Mutations in an antibody Fv directed at ribosomal protein bL17

Target, large ribosomal subunit protein bL17 of Thermotoga maritima: MRHRVKRHKLGRYGSHRKSLLRNLSREIVEHGSIVTTTAKAKALKTFMDKLVSKAIEAATTDDRARSVHLRRQINAVLGDRRLTNKLVDEIAKNYVGRRGGYVRVLRIGFRRGDAAEMSLVQLVEASSQEG

Starting Fv: VH: QVQLQESGAGLVKPSETLSLTCGVAGGSISFHPWSWIRQPPGKGLEWIGEILSVAITTYNPSLKSRVTISVDTSKSQFSLKLSSVTAADTAVYYCARAFLGENSPGFLAYWGQGTLVTVSS VL: DIQMTQSPSILSASVGDRVTITCRASQSLRGYLAWYQQKPGKAPTLVIYDGSNRFSGVPSRFSGTESGTEFTLTISSLQPDDFATYYCQQYFIMSWTFGQGTKLEIK

Structure prediction before any mutation:
């Protein structure tokens, strides 16, 4: 087993990981997709599925106070009011009635130099109901 | 099934910008990788670049300084602009869609019929 | 860039022959290779992807194999429709590259 100082940096790793996921999440909200390493893509999918789920509740709840609270929580994650509003008011409405799986990871090949495996992380097509 | 059709001017003057559009029917443009490939007369195929989604592009390094690929989702079209053209840019230009397989979207499953663009003074 | 070298450049054959076209990569592709068929005046069409998988509608006489950095397209019994130019393409590492082509023509 590799000895690493993970335990000593857990809080620092948490802050770093959250900042990284914030930046990547902004790209997905802005453009619908991002290319990153496959490892980051898997983490981002889990993170974004939860964020979109929260945005759907914010967009659909009858409880105005709950809606405001959820929107504030989303804004705390994204750090951008325009993107928060886009996620809640535009993007989330496409997924009403859908139970998860809002974001997918597609492998797209290997990067020059270090040959790191790269993936496309994207919002799924909401209207794809295939018989 | 997906259908692709190239359109644009077939003749371009040297130093000007080559501009082509690929119309996409039978599928969503926002959720697939879209590519441009060219073939000079009597020669082989050269990959120009692709747009993996609306805003994410990857270009052939030899062309990168002159190439822009973009998507217009409202028209179901994606486009190629190649600036500062010379006679060496004379080719049949193809648009294509990569197939999204389990391992890689890099192979080109669906092709347009191609359009010849001649760069001539 | 990954260089792709096809051989032979021109292959003459008769209907019914077994033919083999080779594509050699400058490095391992881990199977990320496709074969295309192109007839004069037409767009290329996909034949084989991921080194060995036939694309939809491709006859079973077409097969692809990999050994090291060498990829082979085989047509087990050549038909008149198979006379065309064949290209390999790698999609392991950006930028995607094609072999220079193999013209398969009637003897």

The site lay mainly on strands, at target residues 33–35, 104–110 and parts of 117–123, with R112, V124 and E125 in loops. Binder residues carry the prefix H: (heavy) or L: (light), target residues have none, and numbering is sequential along each chain. Initially, CDR-H1 met R104, V124 and E125, CDR-H2 covered S33 to V35, CDR-H3 lay against L106 and I108, and the light chain engaged F110 and R112.

Every structure and binding effect described here was predicted by computation, not measured. Each candidate was made from, and compared with, the best design so far, called the baseline.

1. H:S53N, H:N103W and H:S104L replaced a serine hydrogen-bonded to S33, an asparagine that grazed R107 and a serine with no steady contact. Predicted affinity fell sharply. No reliable pose emerged, so the effects of the three larger side chains could not be traced.

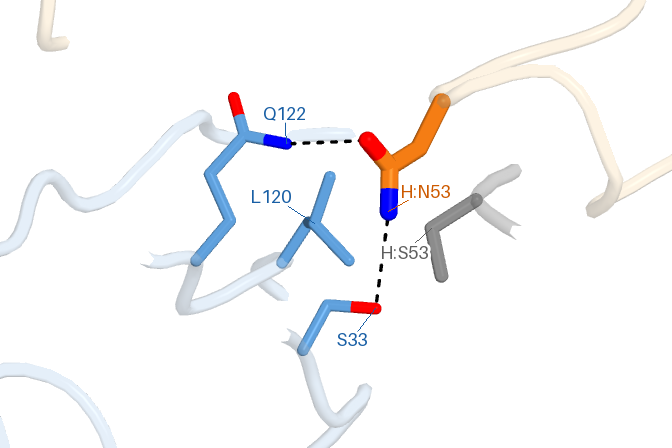
H:S53N is shown with S33, L120 and Q122, with the old side chain gray, the new one orange and target residues blue. Here and below, any dashes link polar atoms that lie close in one sampled model; the text counts only contacts that most of the models share.

2. L:Y32W, L:G51A and L:S95P changed a tyrosine resting on F110, a glycine without a target partner and a serine at the fringe of R112. The candidate underperformed badly in silico. Its placement was uncertain; removing a glycine and adding a proline both restrict the backbone and may have distorted the loops.

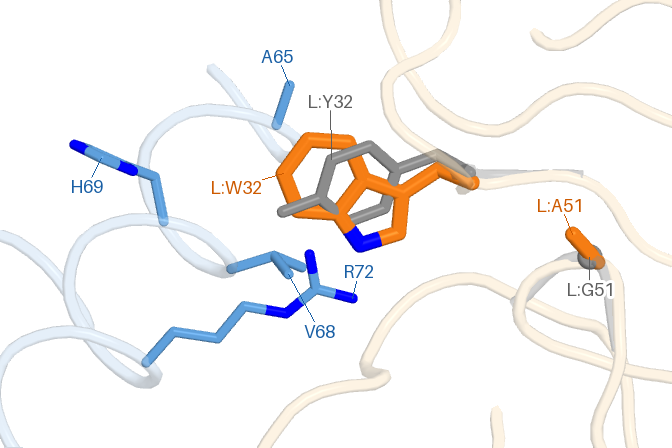
L:Y32W and L:G51A are shown with A65, V68, H69 and R72, the old binder superposed on the new pose.

3. H:P105I was paired with L:Y32W, at positions that contacted I108 and F110, respectively. Predicted affinity rose, and both mutations entered the baseline. H:I105 lay against L106 and I108, and it and H:N103 formed main-chain hydrogen bonds with R107, while L:W32 spanned R107 to F110. H:S104 also reached R107 and L:R30 reached F110, although H:S53 lost its bond to S33. Replacing proline frees a backbone NH to pair with a strand, and tryptophan offers a broader ring; either could have helped.

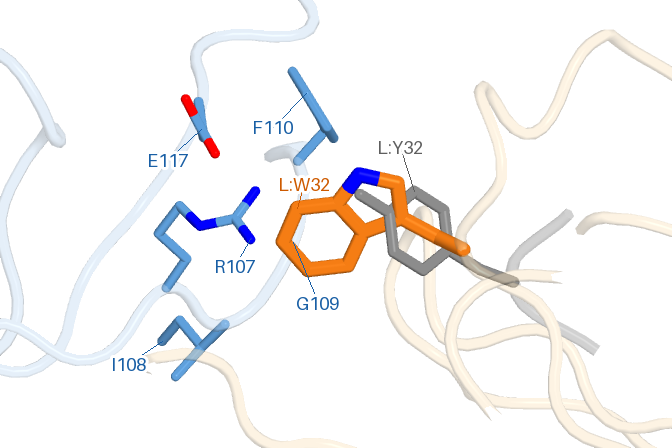
L:Y32W is shown with R107, I108, G109, F110 and E117.

4. In CDR-L3, L:I93S and L:M94S replaced an isoleucine lying against F110 and a methionine whose backbone bonded to R112. This pair underperformed in silico. Both serines only brushed F110, and the L:D1 salt bridge to R112 disappeared. Small polar side chains probably covered the phenyl ring poorly.

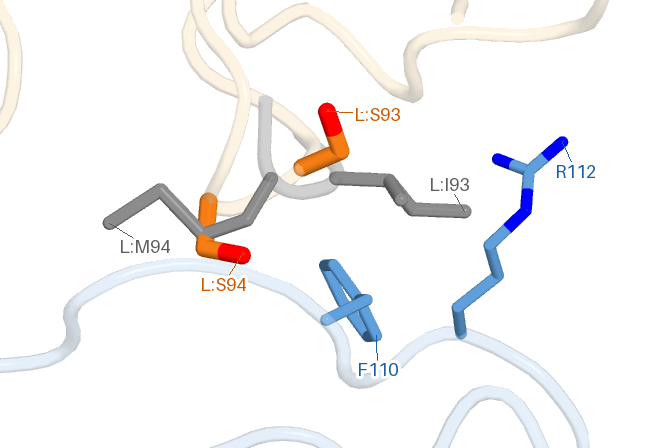
L:I93S and L:M94S are shown with F110 and R112.

5. H:S104E, L:W32Y and L:S95E altered a contact with R107, the ring spanning R107 to F110 and a marginal contact with R112. Predicted affinity was essentially unchanged, and the baseline was kept. L:E95 formed a salt bridge with R112, but L:Y32 retained only F110, H:E104 had no steady partner, and both main-chain bonds to R107 were lost. Gains and losses may have cancelled.

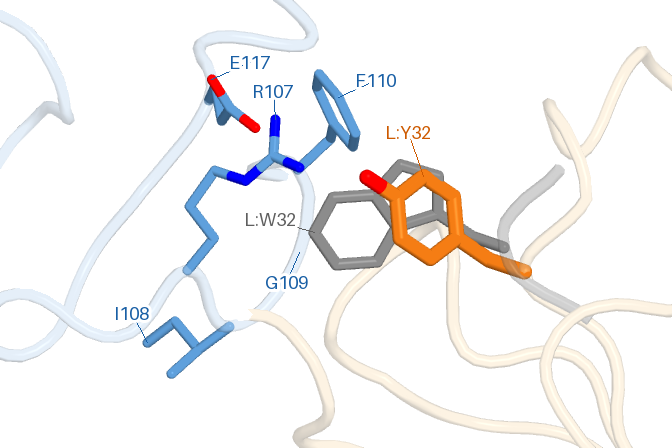
L:W32Y is shown with R107 to F110 and E117.

6. H:F31Y, H:L100F and L:F92W enlarged three interface residues. H:F31 had touched R104, V124 and E125, H:L100 had touched L106, and L:F92 had held F110 by packing and a backbone bond. A steep fall in predicted affinity followed. The complex could not be modelled with confidence, leaving crowding as only a possible cause.

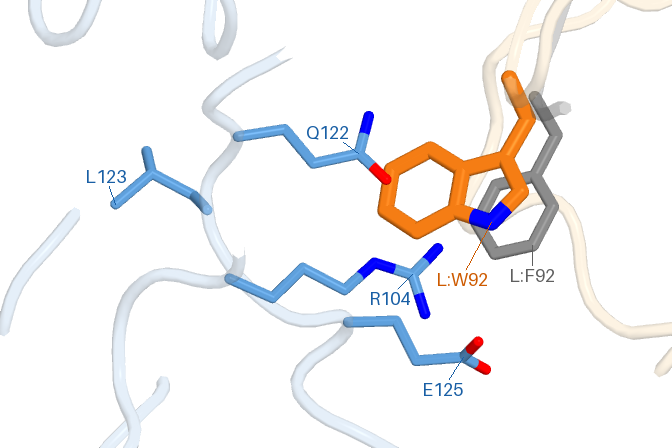
L:F92W is shown with R104, Q122, L123 and E125, the old binder superposed on the new pose.

7. Of the residues changed by H:L108F, L:R30L and L:L33F, only L:R30 had a steady target contact, with F110. The candidate greatly underperformed in silico and gave no dependable pose. The new phenylalanines may have disturbed the packing that supports the loops.

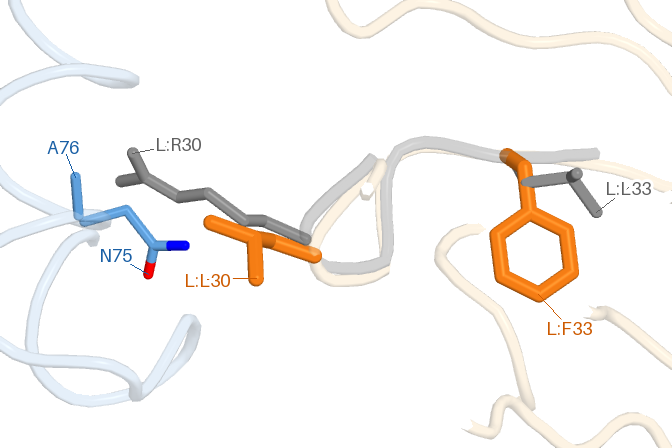
L:R30L and L:L33F are shown with N75 and A76, the old binder superposed on the new pose.

8. H:F31N, L:F92I and L:W96M removed three aromatic rings: one against V124 and E125, one on F110 and one skimming I108. Predicted affinity fell. H:N31 added hydrogen bonds to Q122 and the L123 backbone but left V124, L:I92 preserved the F110 contacts, and L:M96 made no lasting contact. H:S28 also lost its bond to E125. The new polar bonds apparently did not repay these losses.

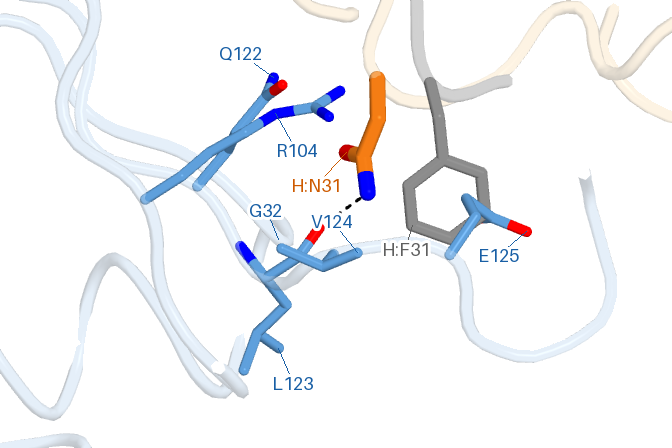
H:F31N is shown with G32, R104 and Q122 to E125.

9. H:A55S, L:W32Y and L:M94S changed an alanine with no steady contact, the tryptophan over R107 to F110 and the methionine bonded to R112. The candidate roughly matched the baseline in silico and was not adopted. L:Y32 touched G109 and hydrogen-bonded to R107 and E117, while L:S94 paired with the F110 backbone. These bonds may have offset reduced packing and the loss of the L:D1 salt bridge.

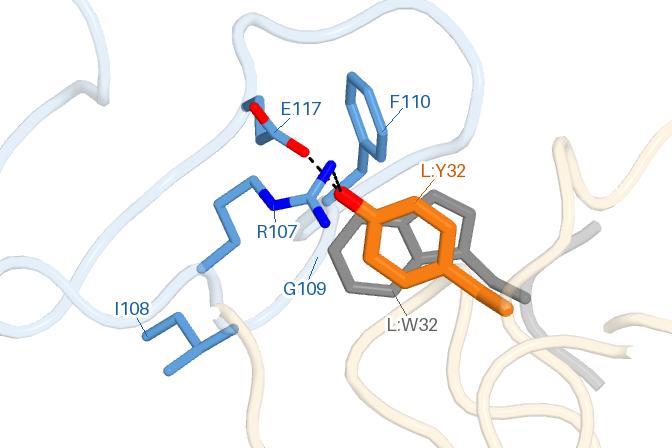
L:W32Y is shown beside R107, I108, G109, F110 and E117.

10. H:L52H, H:N103G and L:I93S affected residues that contacted L120, the R107 backbone and F110, respectively. The result was lower predicted affinity. H:H52 lay against I108 and L120, and H:G103 kept the backbone bond, but L:S93 scarcely reached F110 and L:R30 left it. Poorer coverage of F110 was again a plausible cause, as was added flexibility from glycine.

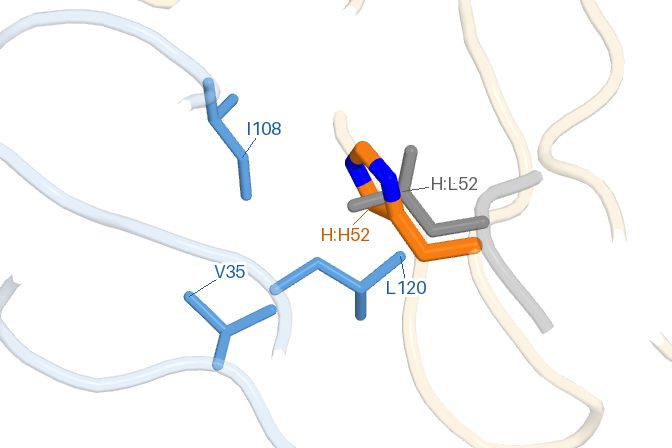
H:L52H is shown with V35, I108 and L120.

11. H:F31R, H:S104Y and L:Y91H replaced the phenylalanine at R104, V124 and E125, a serine against R107 and a tyrosine grazing I108 and G109. This combination outperformed the baseline in silico and replaced it. H:R31 added contacts with Q122 and L123, H:Y104 rested on R107, and L:H91 hydrogen-bonded to the I108 backbone. L:W96 took over from H:I105 in packing against I108. The compact histidine may have suited the strand's polar backbone, although its contribution was not isolated.

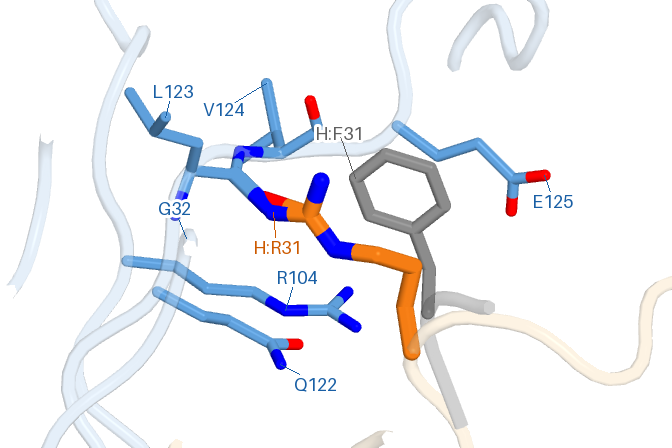
H:F31R is shown with G32, R104 and Q122 to E125.

12. H:R31F, H:N103D and H:Y104K changed the arginine contacting R104 and Q122 to E125, along with two residues on R107. Predicted affinity rose again, making this the baseline. H:F31 covered L123 to E125, H:D103 kept the main-chain bond to R107, and H:K104 lay against R107 despite their like charges. H:I105 regained I108, and H:M94's light-chain counterpart was not involved in these mutations; L:M94 nonetheless recovered its bond to R112. Restored nonpolar packing may have helped, but the contacts did not explain why lysine was tolerated.

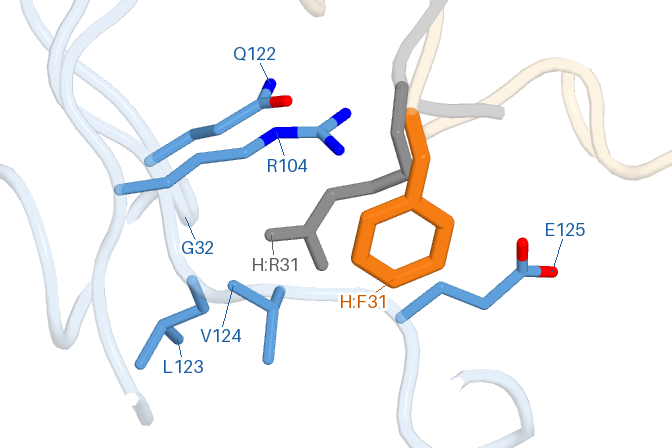
H:R31F is shown with G32, R104 and Q122 to E125.

13. H:K104R and L:M94G replaced the lysine against R107 and the methionine whose backbone bonded to R112. In silico, the candidate underperformed. H:R104 stayed on R107 and H:D103 gained a salt bridge to it, while L:G94 bonded to the F110 backbone instead of R112 and L:W32 lost F110. Glycine may have loosened CDR-L3.

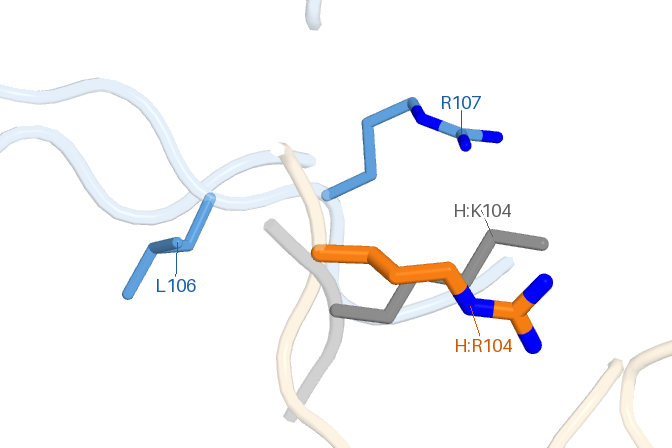
H:K104R is shown with L106 and R107.

14. H:L100E, L:F92Y and L:I93S altered one residue on L106 and two on F110. Predicted affinity declined. H:E100 kept L106 and formed a salt bridge with target R104, and L:Y92 preserved its contacts, but L:S93 hardly met F110 and L:H91 lost its bond to I108. A third decline involving L:I93S suggested that the isoleucine mattered, though it was never changed alone.

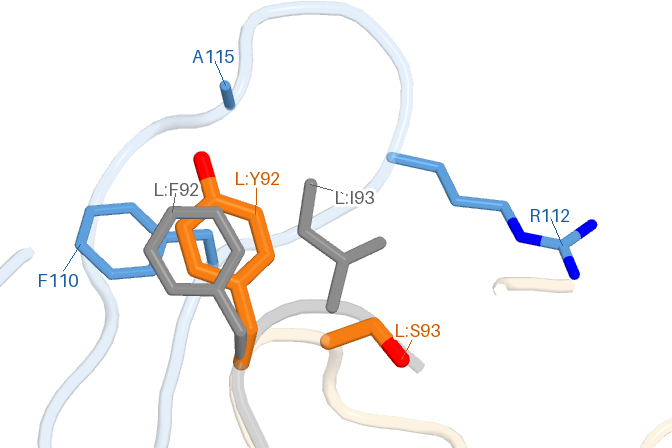
L:F92Y and L:I93S are shown with F110, R112 and A115.

15. H:D103F, L:W32L and L:W96V replaced a backbone partner of R107 and the tryptophans over R107 to F110 and on I108. The candidate underperformed by a wide margin in silico. No trustworthy pose was obtained; shrinking both rings may have removed too much surface facing the strand.

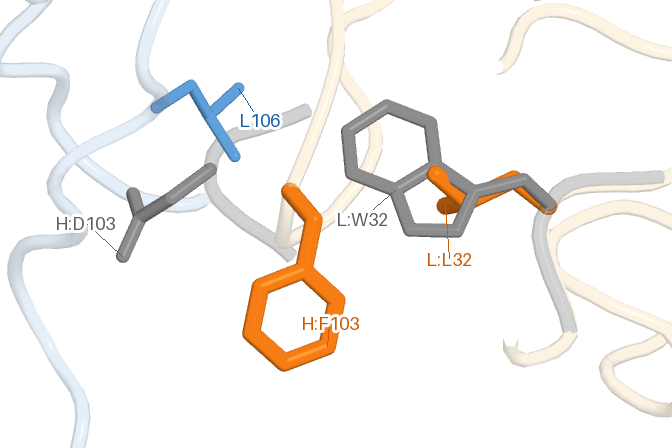
L:W32L and H:D103F are shown with L106, the old binder superposed on the new pose.

16. H:F31R and L:S95N changed the ring covering L123 to E125 and a serine that brushed R112. Predicted affinity dropped. H:R31 formed salt bridges with E125 and E130, but it lost packing on L123 and V124 and sat near the positive target R104. L:N95 remained peripheral, and L:H91 lost its bond to I108. Together with candidate 12, this suggested that phenylalanine suited the position better and that candidate 11 had gained through its other mutations.

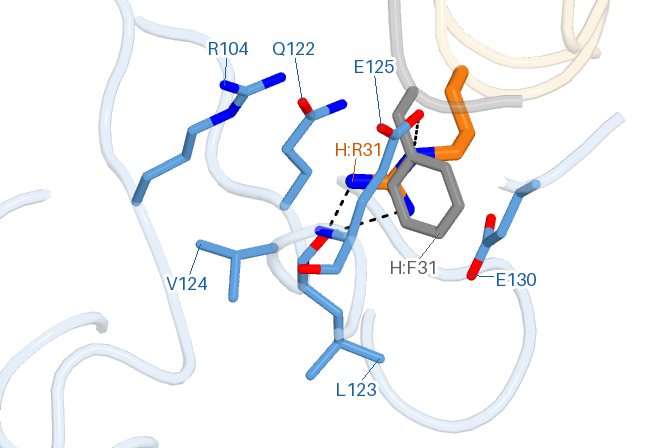
H:F31R is shown with R104, Q122 to E125 and E130.

17. H:K104R and L:G31D replaced the lysine on R107 and a glycine lacking steady contact. Predicted affinity held about level, and the baseline stood. H:R104 behaved like the lysine, and L:D31 found no partner. H:L52 left I108 and L120, as in candidates 13, 14 and 16, so that loss alone probably did not explain their declines. The result also pointed to L:M94G as the likelier liability in candidate 13.

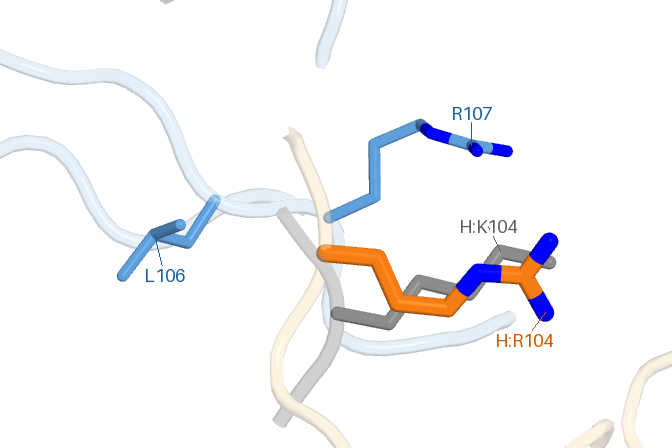
H:K104R is shown beside L106 and R107.

Candidate 12 was the best design overall and far outperformed the starting Fv in silico, with a confidently predicted interface. It differed from the start by H:N103D, H:S104K, H:P105I, L:Y32W and L:Y91H.

Final Fv: VH: QVQLQESGAGLVKPSETLSLTCGVAGGSISFHPWSWIRQPPGKGLEWIGEILSVAITTYNPSLKSRVTISVDTSKSQFSLKLSSVTAADTAVYYCARAFLGEDKIGFLAYWGQGTLVTVSS VL: DIQMTQSPSILSASVGDRVTITCRASQSLRGWLAWYQQKPGKAPTLVIYDGSNRFSGVPSRFSGTESGTEFTLTISSLQPDDFATYYCQQHFIMSWTFGQGTKLEIK

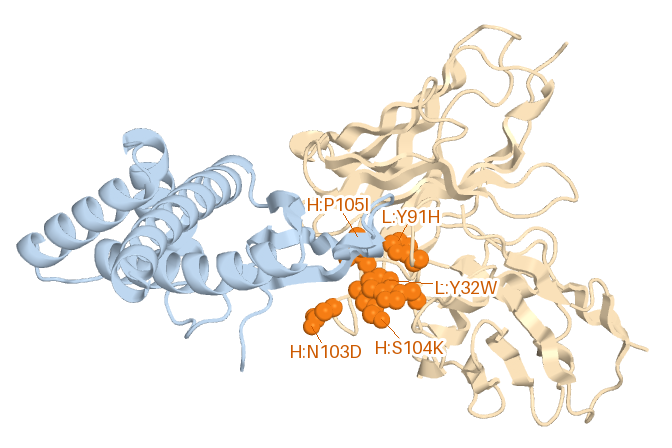
The whole final complex is shown with the target pale blue, the binder pale orange and side chains that differ from the start as orange spheres.

The predictions favored a binder that paired with the backbone of target R107 to F110 while covering the nonpolar side chains of L106, I108 and F110. H:D103, H:I105 and L:F92 supplied main-chain bonds, and L:H91 added a bond to the I108 backbone. Aliphatic residues suited H:100, H:105 and L:93, and aromatic rings suited L:32, L:92 and L:96; at L:32, tryptophan was retained, although tyrosine did about as well in two combinations. At the margins, phenylalanine was preferred at H:31 against L123 to E125, H:S53 and H:I56 held S33 to V35, and L:D1 and L:M94 engaged R112. H:104 accepted varied side chains, including positive ones.

The predictions disfavored combinations that put serine at L:93 or glycine at L:94, stripped several aromatic rings, or enlarged several side chains at once as in candidates 1, 6 and 7. Extra salt bridges did not reliably raise predicted affinity where packing was lost. Because every candidate carried several mutations, these preferences at single positions remained inferences.